# Refining a minibinder against ClpS

The target is the ATP-dependent Clp protease adapter protein ClpS.

Target sequence: MPQNKKSQKSDSGMGVDLLDKEKSKNKIQKPSKYQVIYYNDDFTPMDLVTISLCHFFHHSVEKATKITLDIHEKEKGIAGGPYSKEIADTKTLKVVQFFRRAGFPLLAKAEKVE

Starting binder: RLKELLKMLKNPKNYDRYEKIYDIFKDFPNDDDDDDDGDDDDEGFMSKEDFFRILETMKKFLEKMEKQQ

Co-folded model of the target and the binder:
């Protein structure tokens, strides 16, 4: 005679659990932010790198020039960000396609900002 | 390497290359996805004048930086 299944009135637990499940179902970690990194190479002209930074990432000429010099000195640098992953991937793809069309091997990557 | 970038910017042989490169830029508009109102200003492409003005501005900026060294 297992009785007491009378569940009484503690309906509260179920309501809270359902809300938590829906929140948990929609609870994705906050979207990660990404930055686009240019890597130095010995073939891509630095003036072209600078212009691409102005065009694709909207930097002033002065800032883009500083980024270009920094990439050359430190072997890589931040071209832009933070962005959503989708935006960073799109910008990276356009940059790489542009440089390949122009005949240069510049490497760019979207990397997570930690 | 500031001096090398200045040397490239002063070399007139590179200007033929710059025109070819500008023609390629026309196929890569800068796409802003950010609720851009889609007005028809020039943010989607770079004019040839802007392209060469960037080159000239870069040259002037590097000359100033070289003097501060």
């Amino acid at each position: 005679m297992p009785q007491n299944k009378k569940s009484q009135k503690s309906d509260s637990g179920m309501g809270v659990d359902l809300l938590d499940k829906e929140k948990s179902k929609n609870k994705i970690q906050k979207p990660s932010k990404y930055q686009v990194i240019y890597y130095n190479d010995d073939f891509t002209p630095m003036d072209l790198v600078t212009i691409s930074l102005c065009h694709f990432f909207h930097h002033s000429v002065e800032k883009a020039t500083k980024i270009t010099l920094d990439i050359h000195e430190k072997e890589k640098g931040i071209a832009g960000g933070p962005y959503s992953k989708e935006i960073a991937d799109t910008k990276t793809l356009k940059v790489v396609q542009f440089f390949r069309r122009a005949g240069f091997p510049l490497l760019a990557k979207a990397e997570k900002v930690e | 390497r500031l001096k090398e970038l200045l040397k490239m910017l002063k070399n007139p042989k590179n200007y033929d290359r710059y025109e070819k490169i500008y023609d390629i830029f026309k196929d890569f508009p800068n796409d802003d996805d950010d609720d851009d109102d889609g007005d028809d200003d020039d943010e989607g492409f770079m004019s040839k004048e802007d392209f060469f003005r960037i080159l000239e501005t870069m040259k002037k900026f590097l000359e100033k930086m070289e003097k501060q060294q």

All structures and binding effects here are computed predictions, not experimental measurements.

## L9M/I54V

Q: The starting binder is the first template, meaning the best design so far. Its L9 (helix 1) grazes target D47, and I54 (helix 3) rests on target C54 and V61. What does L9M/I54V do?

A: The predicted effect is negative. M9 still grazes D47, V54 keeps only V61, and binder R1 loses target H72. Valine may be too short here.

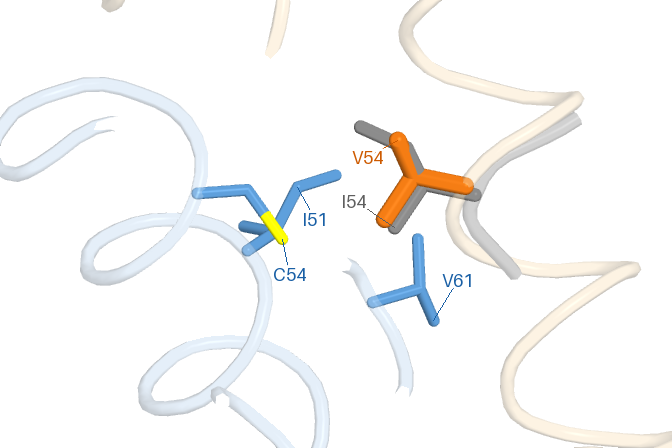
I54V beside target I51, C54 and V61, with the old side chain gray, the new one orange and target residues blue. Here and below, any dashes link polar atoms that lie close in one sampled model; some don't hold up in repeat predictions, and the text doesn't count them.

## R1E/M8F/L62M

Q: Binder R1 touches target M46 and hydrogen-bonds to H72, while M8 meets target P45 and L62 meets target T65. How does R1E/M8F/L62M fare?

A: It is expected to reduce affinity. M62 keeps T65, but E1 and F8 find no lasting partner and L5 leaves target M46 and D47, suggesting that helix 1 loosens.

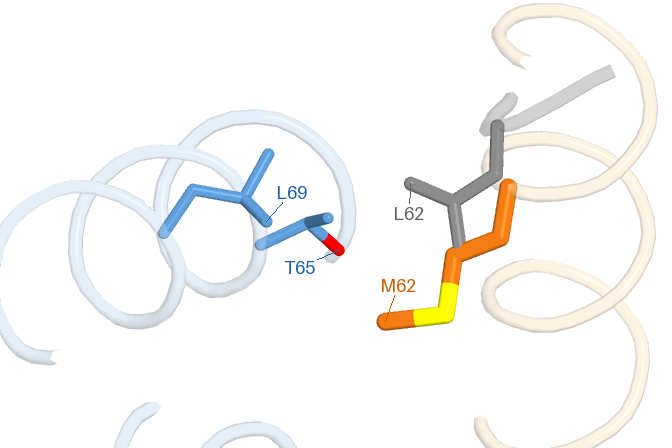
L62M with target T65 and L69.

## F28L/D32E/M58P

Q: Loop residue F28 nestles among target F56, Q97, F98 and R101, its backbone bonded to H55. Binder D32 is free, and M58 touches target D47 and T50. What follows from F28L/D32E/M58P?

A: The design is predicted to bind far worse, with no reliable placement on the target. Proline could disrupt helix 3, and leucine may underfill the ring's site.

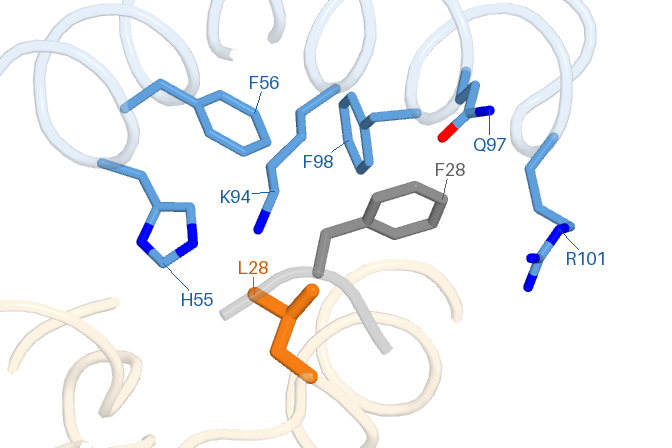
F28L laid onto the template's pose, with target H55, F56, K94, Q97, F98 and R101.

## R1S/D35L/D41K

Q: Binder R1 reaches target M46 and H72, while D35 and D41, in the long acidic loop, have no regular partners. What about R1S/D35L/D41K?

A: The predicted effect is strongly positive, and this becomes the template. S1 only brushes target M46, L69 and H72, and L35 and K41 stay unengaged. Contacts do not explain the gain, though less crowded negative charge in the loop might contribute.

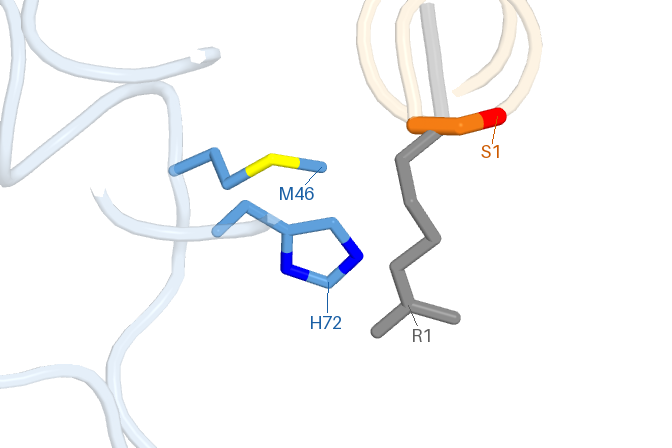
R1S with target M46 and H72.

## P29V/D31E/E56D

Q: Binder P29 skims target H55 and K94, D31 skims K94, and E56 on helix 3 is free. Does P29V/D31E/E56D matter?

A: Predicted affinity is about the same, so the template stays. The binder repositions, with V29 against target H55 and F98 and E31 forming a salt bridge to R101. Losing binder R17's bridge to target D47 may offset these gains.

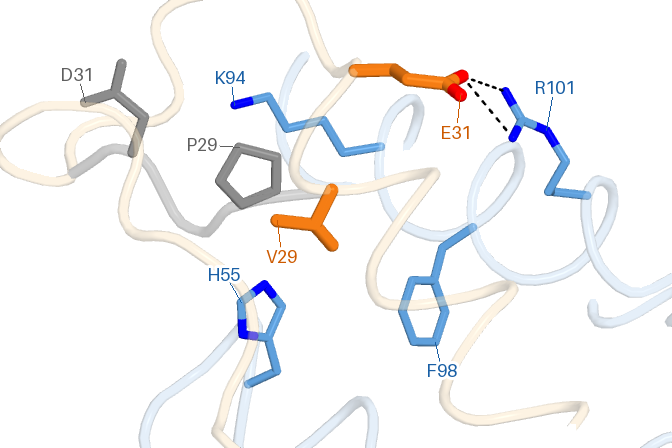
P29V and D31E with target H55, K94, F98 and R101.

## L5R/M8E/L35G

Q: On helix 1, L5 lies against target M46 and D47, and M8 against P45. Binder L35 is free. How does L5R/M8E/L35G do?

A: It is expected to reduce affinity sharply. R5 touches target M46 and hydrogen-bonds to H72, but E8 and G35 engage nothing. Charges probably suit this largely greasy patch poorly, especially a glutamate near target D47.

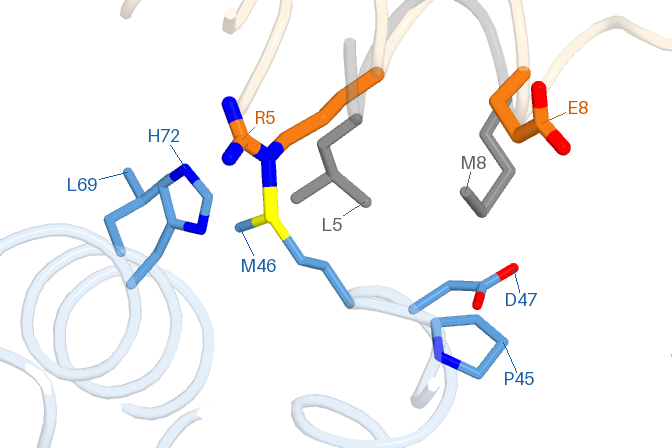
L5R and M8E with target P45, M46, D47, L69 and H72.

## I24L/F25V/D32N/D42T

Q: On helix 2, I24 contacts target F98, R101 and A102, and F25 contacts I51, H55, F56 and F98. Binder D32 hydrogen-bonds to target H58, and D42 is free. What does I24L/F25V/D32N/D42T bring?

A: It is predicted to bind better and becomes the template. L24 keeps the same partners, V25 retains H55 and F98, N32 only grazes H58, and T42 is free. Contacts offer no clear explanation, but position 25 appears not to need a ring.

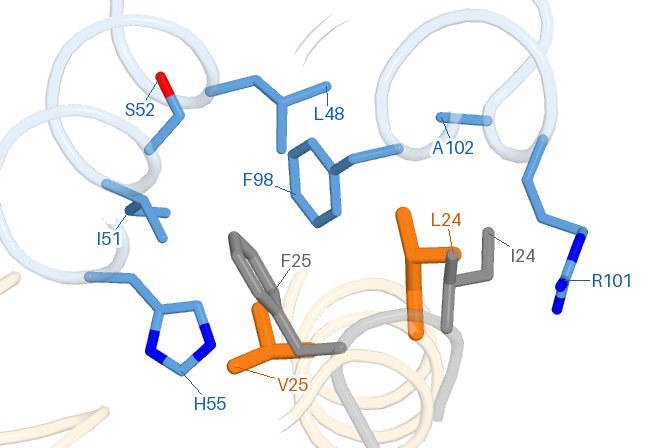
F25V and I24L with target L48, I51, S52, H55, F98, R101 and A102.

## L2M/V25L/N30E/D33P

Q: Binder L2 brushes target L69, and V25 meets H55 and F98. In the loop, N30 touches target H55 and H58, while D33 touches I87 and pairs with K91. What happens with L2M/V25L/N30E/D33P?

A: The predicted effect is neutral, and the template stands. M2 and L25 keep the same partners. E30 bridges to target K91 and K94, while P33 disengages and binder D31 loses K94, so the loop seems merely to trade salt bridges.

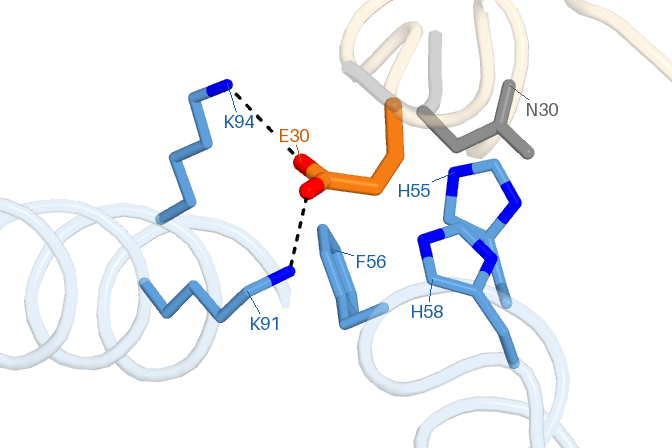
N30E with target H55, F56, H58, K91 and K94.

## S1H/I21N/F28W/I54W

Q: Binder S1 bonds to target H72 through its backbone, and I21 touches target L48. Binder F28 sits by target F56 and F98, and I54 by C54 and V61. How does S1H/I21N/F28W/I54W fare?

A: Predicted binding is much worse, and no dependable complex emerges. The tryptophans may be too bulky, or asparagine too polar for target L48.

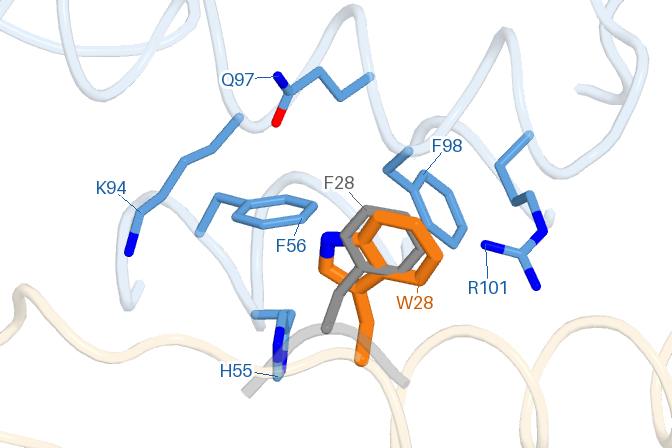
F28W with target H55, F56, K94, Q97, F98 and R101.

## S1K/F28S/D33V/M58F

Q: Binder S1 holds target H72, F28 sits among F56, Q97, F98 and R101, D33 meets I87 and K91, and M58 touches T50. What comes of S1K/F28S/D33V/M58F?

A: It is expected to reduce affinity. The binder moves, K1 detaches and V33 keeps only I87, while F58 adds target M46, D47 and T65. S28 hydrogen-bonds to target H55 and R101, which probably cannot replace a buried ring.

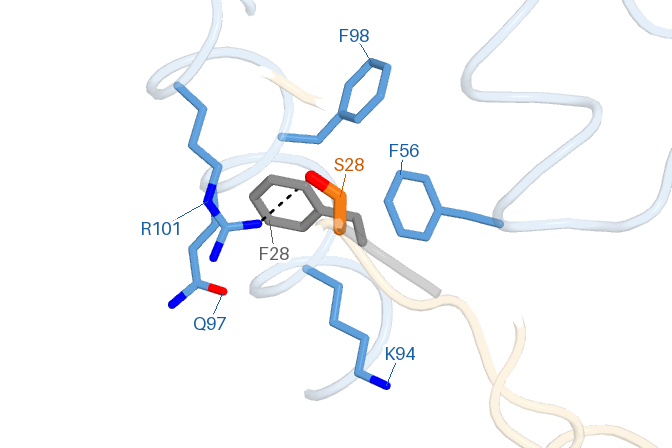
F28S with target F56, K94, Q97, F98 and R101.

## R17P/V25L/L62I

Q: Binder R17 forms a salt bridge with target D47, V25 meets H55 and F98, and L62 touches T65. What does R17P/V25L/L62I do?

A: The predicted effect is strongly negative. L25 keeps its partners, but P17 and I62 have none, and binder L5 and M8 leave D47. Proline removes the charge and may also distort helix 2.

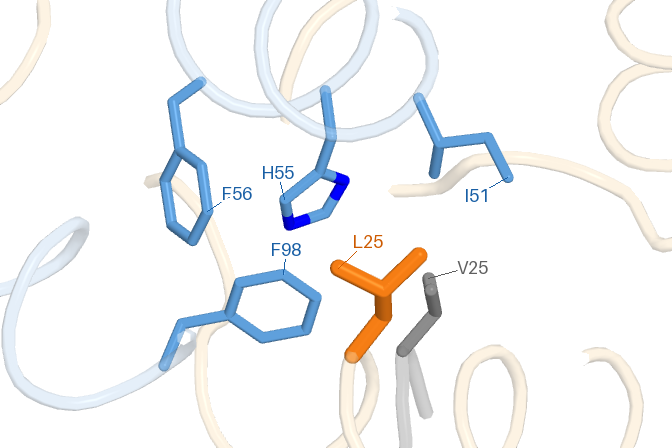
V25L with target I51, H55, F56 and F98.

## S1N/E4R/D34A/F51R

Q: Binder S1 bonds to target H72, E4 grazes M46 and H72, and D34 is free. On helix 3, F51 lies against target I51. What about S1N/E4R/D34A/F51R?

A: This design is predicted to bind far worse, and its position on the target is uncertain. A plausible cause is arginine's charge beside the hydrophobic target I51.

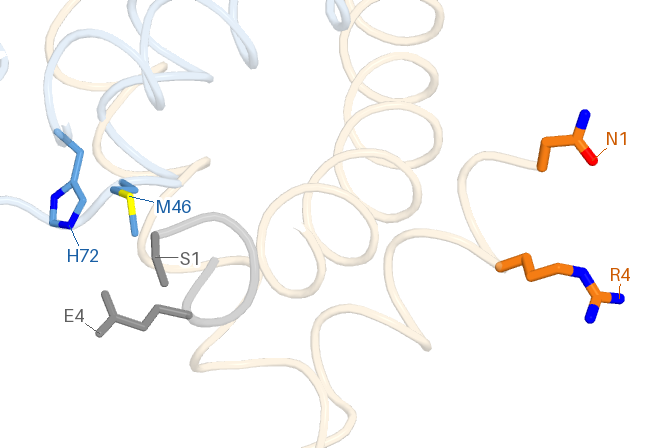
S1N and E4R laid onto the template's pose, with target M46 and H72.

## R17F/L24F/D37P/T57S

Q: Binder R17 pairs with target D47, L24 contacts F98, R101 and A102, D37 is free, and T57 touches V61. How does R17F/L24F/D37P/T57S compare?

A: The design is predicted to bind worse and sits differently. F17 trades the salt bridge for target P45, and F24 only skims R101 and A102. S57 keeps V61 and P37 stays free. The lost bridge and a poorly fitting ring at 24 may both contribute.

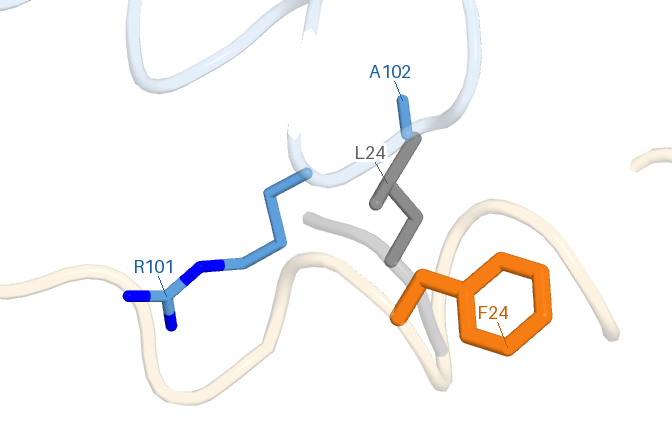
L24F with target R101 and A102, the old binder laid onto the new pose.

## E4D/F51L/L62Y

Q: Binder E4 brushes target M46 and H72, F51 meets target I51, and L62 meets T65. What results from E4D/F51L/L62Y?

A: A large drop in affinity is expected. L51 keeps I51 and Y62 adds target L69, but D4 disengages and binder S1 loses H72. Tyrosine might crowd helix 1, or leucine might leave a gap at 51.

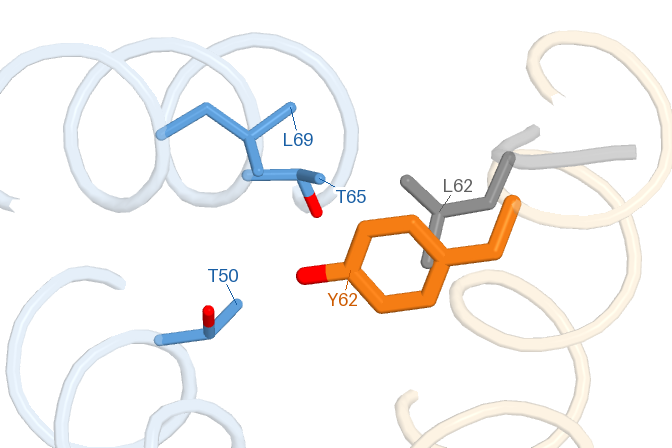
L62Y with target T50, T65 and L69.

## E4H/R17N/P29V

Q: Binder E4 lightly touches target M46 and H72, R17 bridges to D47, and P29 grazes H55. Where does E4H/R17N/P29V lead?

A: The predicted effect is heavily negative. The binder shifts, H4 and N17 lack partners, and V29 still grazes H55. Binder L5 and M8 leave D47, as in the other designs lacking R17, so its salt bridge may steady this region.

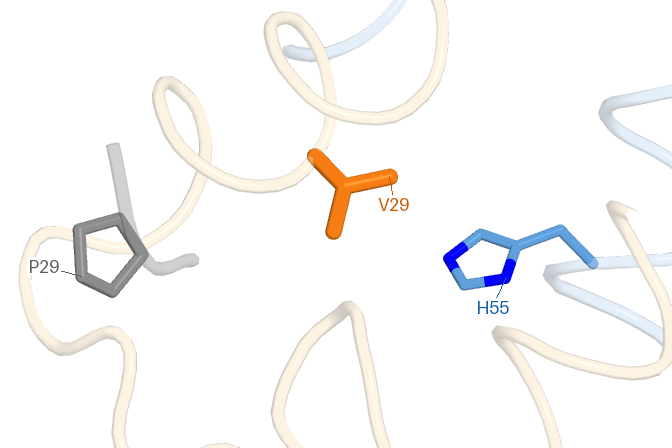
P29V with target H55, the old binder laid onto the new pose.

## L2F/L5W/N30R/F61M

Q: Binder L2 skims target L69, L5 meets M46 and D47, N30 meets H55 and H58, and F61 covers E62, T65 and K66. How does L2F/L5W/N30R/F61M do?

A: It is expected to reduce affinity. F2, R30 and M61 keep their partners, and W5 spreads to target T50, T65, T68 and L69. Its bulk may displace neighbors, since binder S1 loses H72, M8 loses D47 and L62 loses T65.

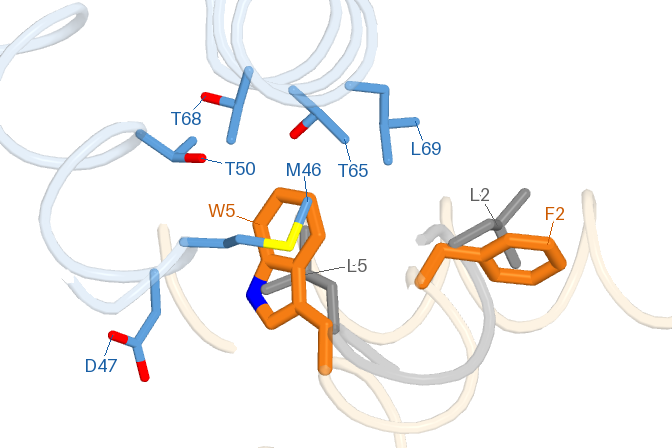
L5W and L2F with target M46, D47, T50, T65, T68 and L69.

## V25L/I54M

Q: Binder V25 touches target H55 and F98, and I54 touches target C54 and V61. What does V25L/I54M do?

A: It is expected to enhance affinity and becomes the template. L25 keeps the same partners, while M54 and binder I21 both gain target I51. Methionine's flexible reach is a plausible reason, though neither replacement is tested alone.

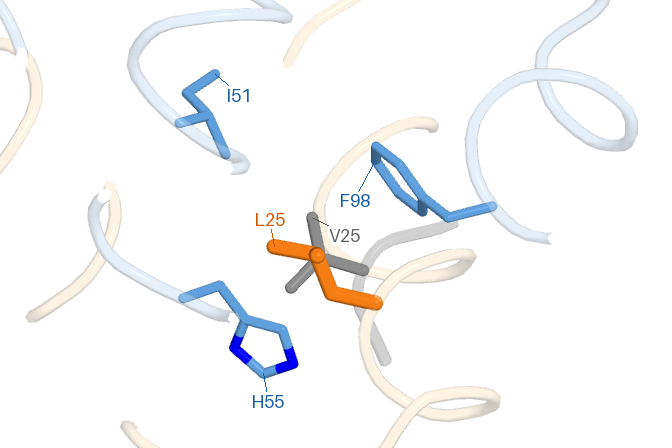
V25L with target I51, H55 and F98.

## K26V/G44T/T57K

Q: Binder K26 (helix 2) and G44 (loop) have no regular partners, and T57 rests on target V61. Does K26V/G44T/T57K matter?

A: Predicted binding is essentially unchanged, and the template is kept. V26 and T44 remain free, and K57 still touches V61, presumably through its hydrocarbon stem.

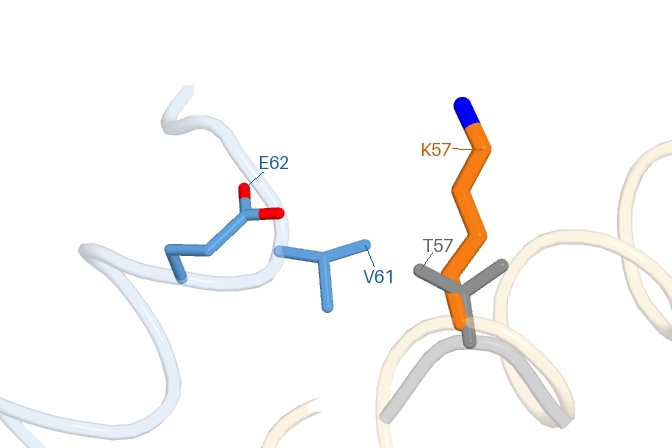
T57K with target V61 and E62.

## D34I/M54V

Q: Binder D34 lies against target K91, and M54 spans target I51, C54 and V61. How does D34I/M54V fare?

A: The predicted effect is negative. I34 loses K91, and V54 reaches only V61. Valine again seems too short, though losing an acid beside a lysine may also count.

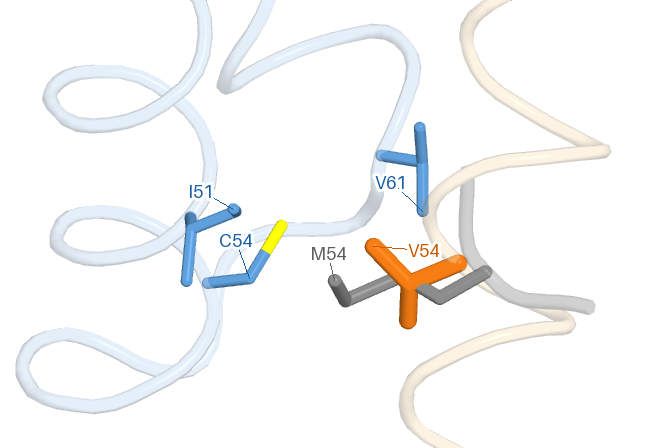
M54V with target I51, C54 and V61.

## The final design

The best design overall comes from the V25L/I54M step. It differs from the start by R1S/I24L/F25L/D32N/D35L/D41K/D42T/I54M, is predicted to bind far better, and has a confidently modelled interface.

Final binder: SLKELLKMLKNPKNYDRYEKIYDLLKDFPNDNDDLDDGDDKTEGFMSKEDFFRMLETMKKFLEKMEKQQ

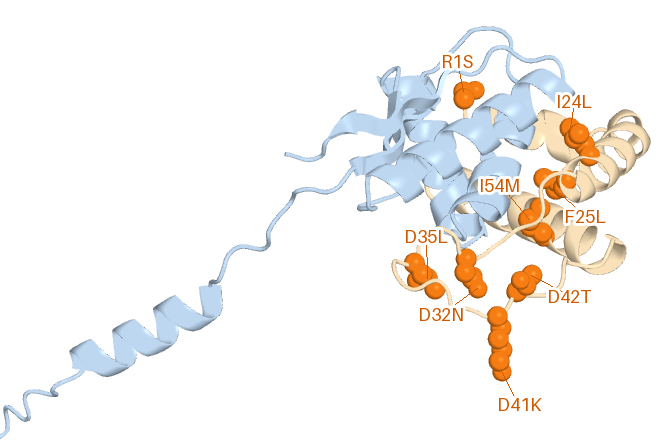
The final complex, with the target pale blue, the binder pale orange and side chains that differ from the start as orange spheres.

## What ClpS wants from a binder

Because replacements come in groups, these preferences are inferences. The predictions favor a hydrophobic center, with binder I21, F51, M54 and L55 around target I51. At position 54, flexible methionine also reaches target C54 and V61. Target F98 suits leucines at binder positions 24 and 25 and phenylalanine at 28.

Around target P45, M46 and D47, the models favor nonpolar L5 and M8, with R17 supplying a salt bridge and Y18 a hydrogen bond to D47. Small S1 bonds to target H72. Helix 3 continues the nonpolar surface with M58, F61, L62 and M65, running from target T50 to L69. Binder acids D27 and D33 pair with target R101 and K94, while positions 26, 44 and 57 appear tolerant.

The predictions disfavor helical prolines, charges at binder positions 5, 8 and 51, valine at 54, and loss of R17 or F28. Designs with larger rings at 5, 24, 54, 58 or 62 also have weaker predicted binding, even when those rings touch more of the target.